Side-chain chemistry of a nanobody against a Streptomyces IclR-type protein

How does a binder hold a surface that mixes oily side chains, acidic groups and exposed loop backbone? Nonpolar patches favor burial, while charges and backbone groups need partners to replace the water they lose. This is the problem posed to a nanobody (VHH) by a site on an HTH iclR-type domain-containing protein from Streptomyces.

The target sequence, which may be one domain of the protein, is: MSRAVSESGLSRHAVRTWERLAEAGAEGVEVAELTVAVGFRRSTVLGHLKGLAELGLAEDHEGVWRATGPAEGAAAREGVGASAGSVS

The starting nanobody is: EVQLVESGGGLVKPGGSLRLSCAASGFTLGVRNMAWFRQAPGKEREFVSKIGREGSTNYADSVKGRFTISRDNAKNSLYLQMNSLRAEDTAVYYCARGELLRPDYSDIWGQGTLVTVSS

Computed backbone of the complex, before any changes:
């Protein structure tokens, strides 16, 4: 069945949408362009963007979206939520 | 499919150098927090170095000044340059990807590459 990598409240496809958004940098990208880049249906991308915005990982400025959220952290800890090499 | 594959490990004498590589597939390495960990026989896995998605770097005190983390976004790869190697650097080295929502944790790990520092 699904091997989706779980990142606490995000599907693997939503993470992929976020990554394509993050590649656009501070200038951001419109939904139509993002949809082409990620390869999902527009309705799916819009659903991802809404969920990402609720989590503080994306923001919309007059139709131009950009990735947001924490850019740094403390030293990485060994992950306890995902087993090494197995989450997909 | 998301994967990390380490390479570049081997046998080296004290004072020598090695460069480890970590090739990523299934995600864009350059926009993620990435890290190296290592595990010596009989010890717990320990943090070595990380590079944040905006490019900031951090190092464990034991390797600071000797190891350098970097990445090449065109090759979707992470690197660890290891200089002035010591016997205590002997370990399996792992590449890891930080979680998006909890960047202090890692969700994807490679299989590791063995580095042996020995006379």
């Amino acid at each position: 069945m699904s091997r989706a990598v779980s990142e606490s409240g995000l599907s693997r496809h939503a993470v992929r949408t976020w990554e394509r958004l993050a590649e656009a940098g501070a200038e951001g990208v419109e939904v139509a362009e993002l949809t082409v880049a990620v390869g999902f249906r527009r309705s799916t991308v819009l659903g991802h963007l809404k969920g990402l915005a609720e989590l503080g990982l994306a923001e919309d400025h007059e139709g131009v979206w950009r990735a947001t959220g924490p850019a740094e952290g403390a030293a990485a800890r060994e992950g306890v939520g995902a087993s090494a090499g197995s989450v997909s | 499919e998301v994967q990390l594959v380490e390479s570049g490990g081997g046998l080296v004498k004290p004072g020598g150098s090695l460069r480890l590589s970590c090739a990523a597939s299934g995600f864009t390495l350059g926009v993620r927090n990435m890290a190296w960990f290592r595990q010596a026989p009989g010890k717990e896995r320990e943090f070595v170095s990380k590079i944040g998605r905006e490019g900031s770097t951090n190092y464990a005190d034991s390797v600071k000044g000797r190891f350098t983390i970097s990445r090449d976004n065109a090759k979707n790869s992470l690197y660890l340059q290891m200089n002035s190697l010591r016997a205590e650097d002997t370990a399996v080295y792992y590449c890891a990807r930080g979680e998006l929502l909890r960047p202090d944790y890692s969700d994807i790990w490679g299989q590791g590459t063995l580095v042996t520092v020995s006379s």

Every complex described here is a computed model, and every binding outcome is a prediction drawn from such models, not a measurement. Residues are numbered sequentially along each chain, not by an antibody scheme. Each round makes a mutation in the binder and compares the variant with the baseline, the best design so far.

Problem: In CDR3, the binder's third binding loop, what follows from changing Asp104 to Met?

Solution: The variant is predicted to bind more weakly. Asp104 hydrogen bonds to the backbone of target Ala74, and its own backbone pairs with that of target Arg77. Methionine cannot replace the carboxylate as a hydrogen bond partner, which may explain the loss, although the variant cannot be placed reliably on the target. Asp104 stays.

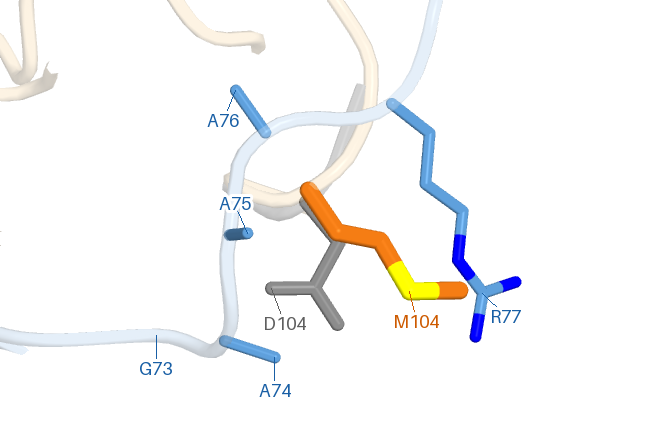
Asp104 to Met near target Ala74 and Arg77, with the old side chain in gray, the new one in orange and target residues in blue. These views use one predicted model apiece and draw its polar contacts as dashes; the text counts only contacts that most of the models share.

Problem: Nearby in CDR3, how does Arg102 to Tyr fare?

Solution: This mutation is predicted to be harmful and is dropped. Arg102 has no lasting contact with the target, and the tyrosine variant yields no dependable complex, so contacts do not explain the result.

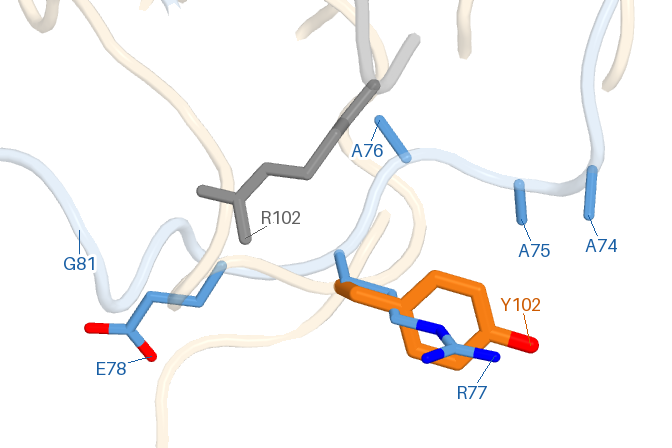
Arg102 to Tyr, shown with target Ala74 through Glu78 and Gly81.

Problem: What happens in CDR1 on changing Val31 to Tyr?

Solution: Weaker binding is predicted, and valine remains. Val31 nestles against Trp18, Glu19, Ala22 and Glu23 on a target helix. With tyrosine, the binding arrangement becomes uncertain, perhaps because a large ring cannot fit where the compact valine sits.

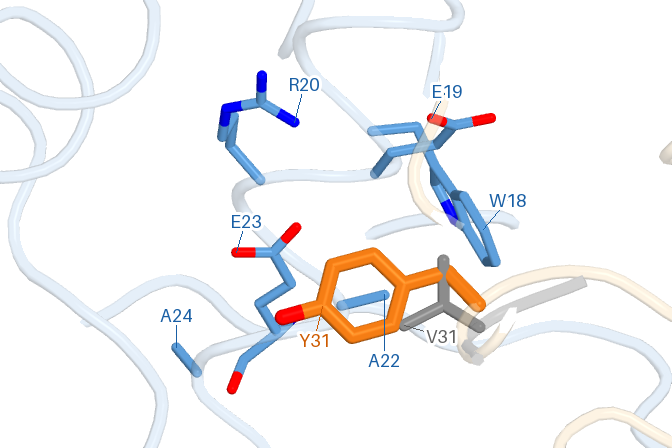
Val31 to Tyr beside target Trp18, Glu19, Ala22 and Glu23.

Problem: Methionine is nonpolar and flexible. What is the effect of Val31 to Met?

Solution: It is also predicted to bind more weakly than the baseline. Valine's contacts with the helix again give way to an uncertain placement. Since both a rigid ring and a flexible chain lose out, the likely need is for a short side chain. Val31 is kept.

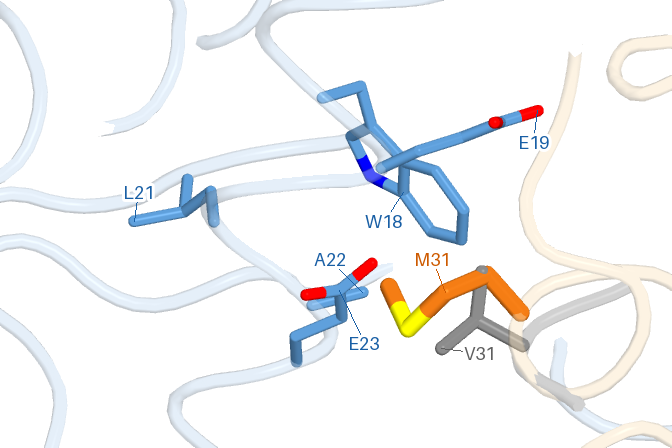
Val31 to Met beside target Trp18, Glu19, Leu21, Ala22 and Glu23.

Problem: Also in CDR1, how does the polar exchange Thr28 to Gln turn out?

Solution: The exchange is predicted to be harmful. Thr28 makes a backbone hydrogen bond with target Glu19, and it both touches and hydrogen bonds to target Glu23. The glutamine variant has no trustworthy bound position. Its amide can donate hydrogen bonds, but may reach too far for a spot that suits threonine's hydroxyl. The starting design remains the baseline.

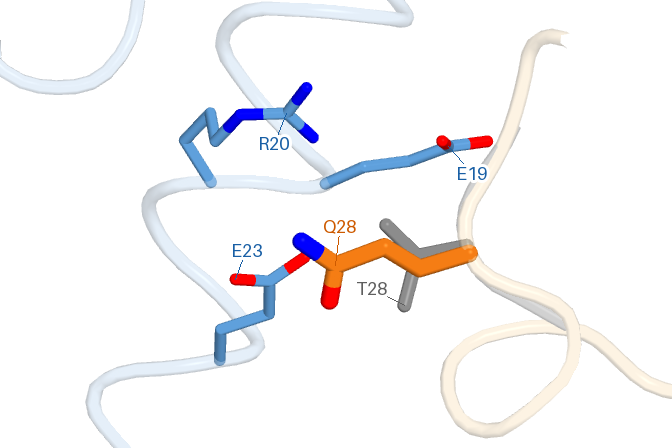
Thr28 to Gln with target Glu19, Arg20 and Glu23.

Problem: In CDR2, what comes of Arg53 to Trp?

Solution: This variant is predicted to bind far more tightly and becomes the baseline. Arginine rests only against target Trp18. Tryptophan keeps that contact and, as the binder shifts, also lies against target Ala67, Thr68 and Gly69. Its broad, flat ring probably bridges the helix and the neighboring strand and loop, burying more surface than arginine does.

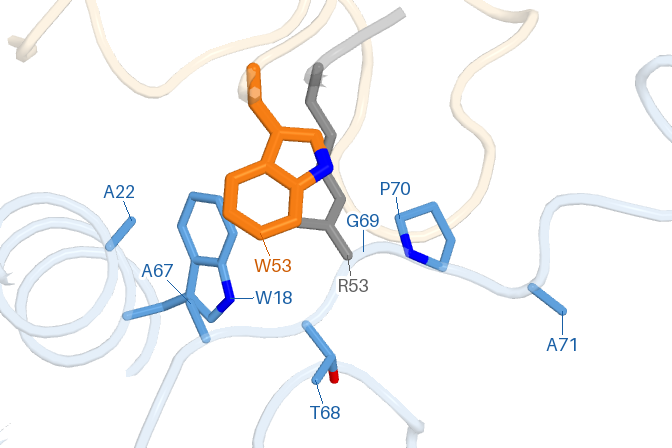
Arg53 to Trp among target Trp18, Ala22 and Ala67 through Ala71.

Problem: With Trp53 in place, what does Leu100 to Ile do in CDR3?

Solution: Binding is predicted to weaken, so leucine stays. Leu100 sits against target Val15 and Trp18, while isoleucine touches these and also Leu10 and Leu57. The longer contact list does not explain the outcome. Isoleucine branches closer to the backbone, which might suit the loop or the nonpolar patch less well.

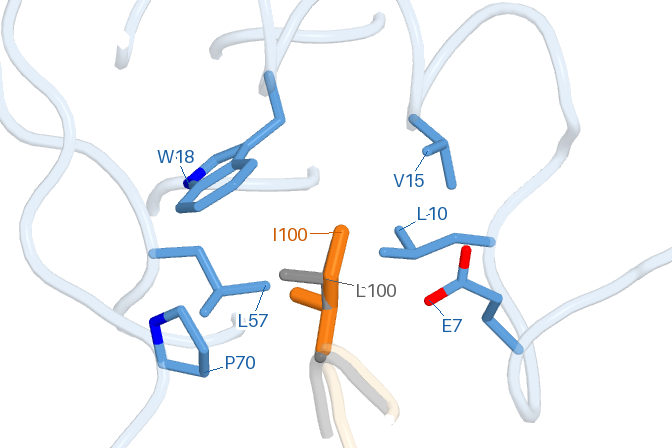
Leu100 to Ile among target Leu10, Val15, Trp18 and Leu57.

Problem: At the next CDR3 position, how does Leu101 to Phe compare?

Solution: The variant is predicted to bind much more weakly and is set aside. Leu101 fits against target Ser8, Gly9, Leu55 and Leu57, whereas phenylalanine retains only Leu55. The binder moves, bringing its Leu100 against target Leu10. The rigid ring seems to be a poor shape for this spot, even though it is hydrophobic.

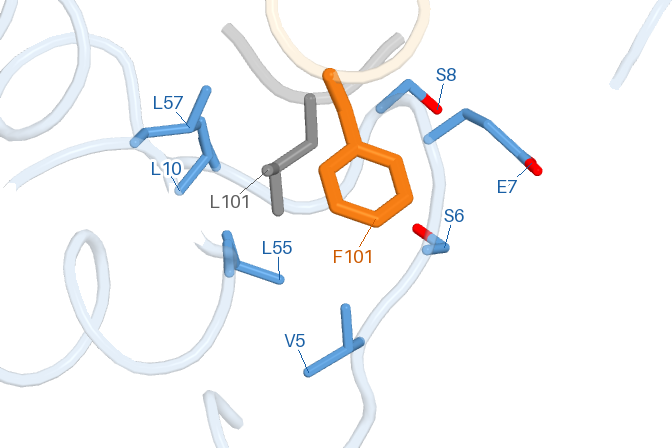
Leu101 to Phe near target Ser8, Leu10, Leu55 and Leu57.

Problem: What results from reversing a CDR3 charge with Glu99 to Lys?

Solution: The reversal is predicted to be very harmful. Glu99 only grazes target Glu7 and Ser8, and lysine finds no steady partner despite the nearby acid. The binder repositions, with its framework Phe37 meeting target Val80 and its Leu100 meeting target Leu57. These contacts do not account for so large a loss; glutamate may help shape the loop. It is retained.

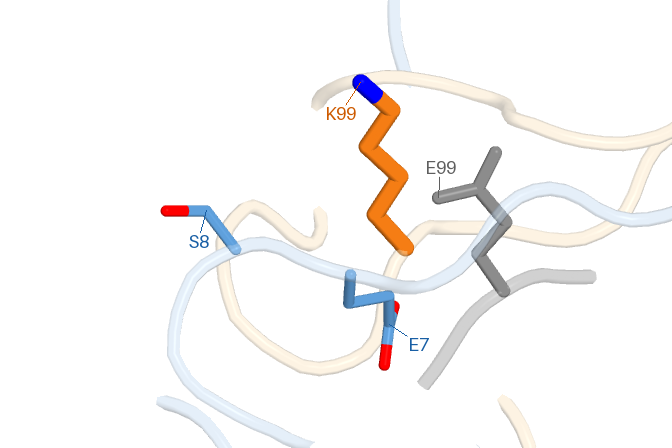
Glu99 to Lys with target Glu7 and Ser8.

Problem: Toward the end of CDR3, what is the outcome of Asp107 to Tyr?

Solution: Much weaker binding is predicted, and the baseline stands. Asp107 makes only glancing contact with target Glu7, yet the tyrosine variant has no well-defined way of binding. So slight a contact cannot readily explain the effect, which may arise within the binder.

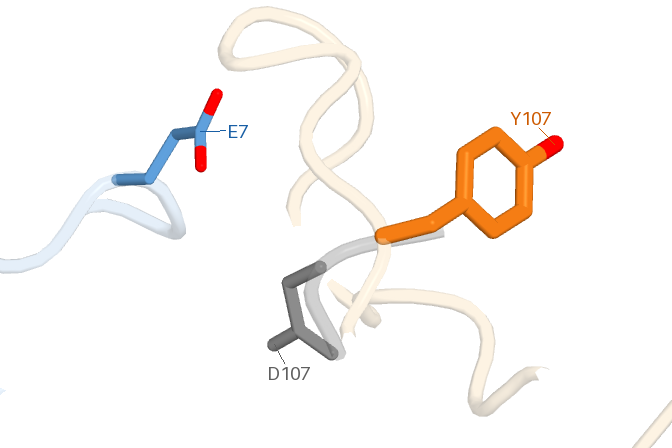
Asp107 to Tyr with target Glu7.

Problem: In CDR1, Phe27 to Tyr adds a hydroxyl group. What does it do?

Solution: The mutation is predicted to be harmful. Phe27 brushes target Glu19, while tyrosine makes no stable contact. The binder shifts, and its Thr28 loses the backbone hydrogen bond to Glu19. Phenylalanine plausibly supports the shape of CDR1 so that its neighbor can reach the helix, and it is kept.

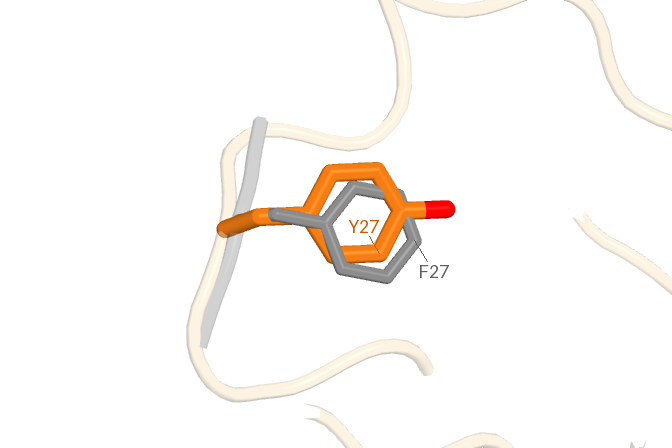
Phe27 to Tyr, with no target residue close enough to be drawn.

Problem: How does Pro103 to Gly, which frees the CDR3 backbone, affect the design?

Solution: It is predicted to be harmless, with about the same binding. Pro103 has no steady target contact in this baseline, while glycine lightly touches target Ala71, Glu72, Gly73 and Ala76. In the shifted complex, binder Thr28 gains a hydrogen bond to target Glu19, and the backbones of binder Leu100 and target Ala71 pair up. The cost of ordering a looser loop may cancel these gains. Proline is carried forward.

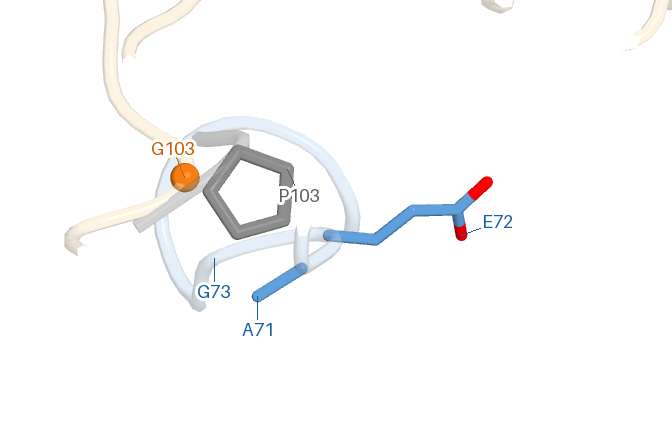
Pro103 to Gly beside target Ala71, Glu72 and Gly73.

Problem: What happens when Leu101 to Gly removes a CDR3 side chain?

Solution: This design is predicted to bind far more weakly. Of leucine's contacts with target Ser8, Gly9, Leu55 and Leu57, only a faint touch on Leu57 survives. Binder Thr28 also loses its backbone bond to target Glu19 and its packing against Glu23. New contacts from binder Arg45, Lys50 and Leu100, to target Glu78, the Ala74 backbone and Leu10 respectively, do not compensate. Taken with the phenylalanine round, this suggests that both leucine's bulk and its shape matter. Leu101 stays.

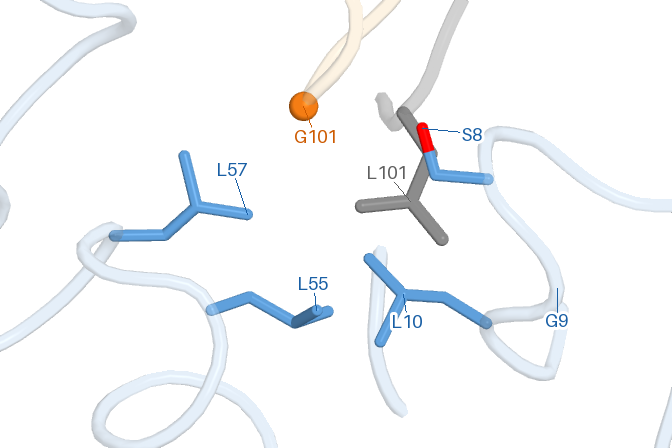
Leu101 to Gly near target Ser8, Gly9, Leu10, Leu55 and Leu57.

Problem: How does the CDR3 charge reversal Asp107 to Arg fare?

Solution: It is predicted to be very harmful and is not adopted. Aspartate lies at the edge of target Glu7, so arginine could in principle form a salt bridge there. Instead, no reliable complex emerges, which suggests that charge matching with Glu7 is not what governs this position.

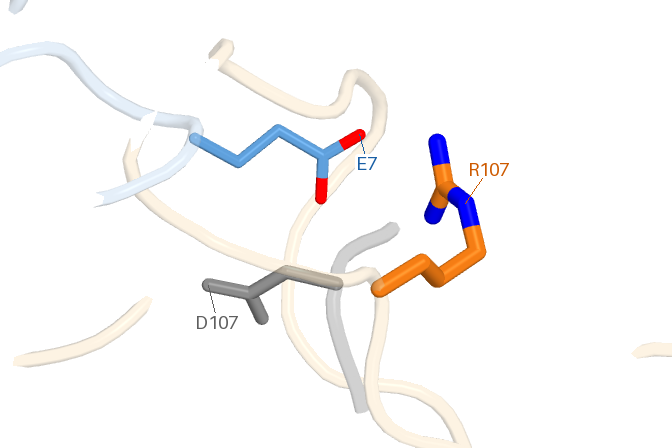
Asp107 to Arg with target Glu7.

Problem: How does the CDR2 charge reversal Glu54 to Arg fare?

Solution: Far tighter binding is predicted, and this variant becomes the baseline. Glu54 has no consistent target contact. Arg54 makes a backbone hydrogen bond with target Glu72, and binder Trp53 now reaches Glu72 as well. No salt bridge appears, so a reasonable inference is that replacing a negative charge with a positive one lets CDR2 settle against this acidic loop.

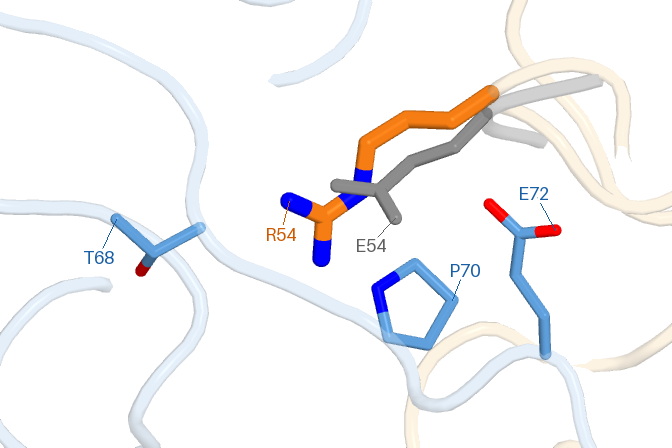
Glu54 to Arg near target Thr68, Pro70 and Glu72.

Problem: On the baseline carrying Trp53 and Arg54, what does Asp107 to Leu do in CDR3?

Solution: The variant is predicted to bind much more weakly. Leucine removes a negative charge close to target Glu7, but the binder's placement becomes unreliable. Aromatic, basic and aliphatic replacements all do badly, pointing to a structural role for aspartate, possibly pairing with the binder's own Arg97 at the base of CDR3. Asp107 remains.

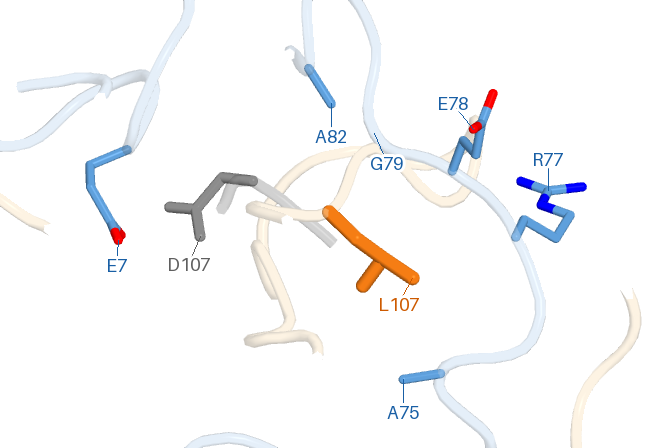
Asp107 to Leu with target Glu7, Ala75, Arg77 and Glu78.

Problem: In CDR1, what is the effect of Asn33 to Leu, a side chain of similar size?

Solution: The mutation is predicted to be very harmful, and asparagine is kept. Asn33 hydrogen bonds to the backbone of target Ala71, while leucine has no lasting contact. The binder shifts and its Pro103 comes away from Ala71, although its Trp53 gains a hydrogen bond to target Glu72 and its Leu100 reaches target Leu57. The amide probably anchors the target loop in a way that a hydrocarbon cannot.

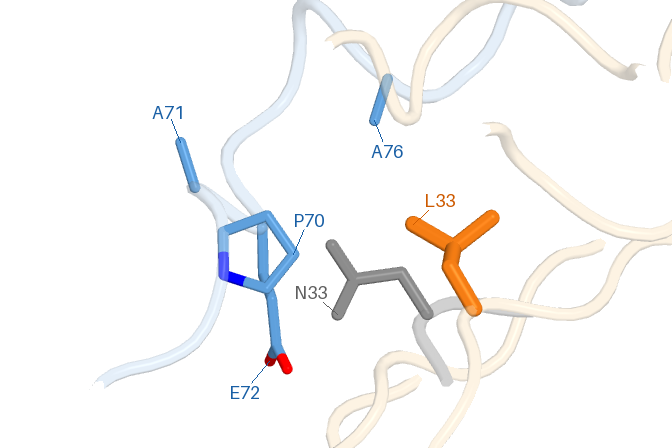
Asn33 to Leu near target Pro70, Ala71, Glu72 and Ala76.

The best design of the series carries Arg53 to Trp and Glu54 to Arg. Its interface is modeled with confidence, and it is predicted to bind far more tightly than the start.

Its sequence is: EVQLVESGGGLVKPGGSLRLSCAASGFTLGVRNMAWFRQAPGKEREFVSKIGWRGSTNYADSVKGRFTISRDNAKNSLYLQMNSLRAEDTAVYYCARGELLRPDYSDIWGQGTLVTVSS

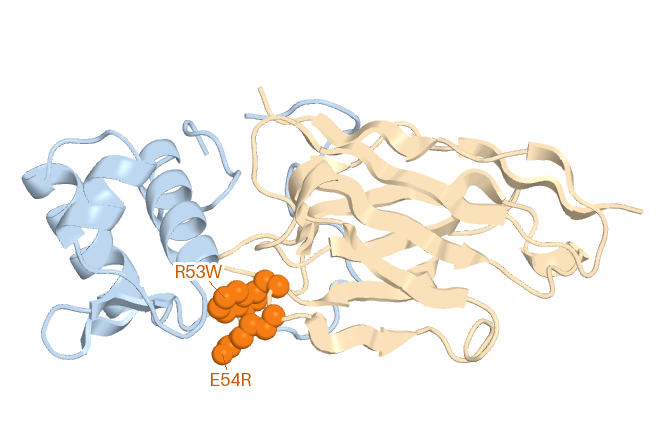
The whole final complex, with the target in pale blue, the binder in pale orange and the changed side chains, Trp53 and Arg54, as orange spheres.

Against this target, the predictions favor well-fitted nonpolar side chains around target Trp18: a small valine at binder position 31, a broad tryptophan at 53 that extends to the Ala67 to Glu72 stretch, and leucine at 100. Another leucine at 101 covers the patch by target Leu10 and Leu55. They also favor short hydrogen bonding side chains, with binder Thr28 facing target Glu23 and binder Asn33 facing the Ala71 backbone. Near target Glu72, arginine is preferred to glutamate at binder position 54.

The predictions argue against longer side chains at binder positions 28 and 31, reshaping either leucine, or making 33 or 104 nonpolar. They also discourage replacing binder Phe27, Glu99, Arg102 or Asp107 merely because these touch the target little or lie near a like charge, since such residues may hold the binding loops in the shape this site needs.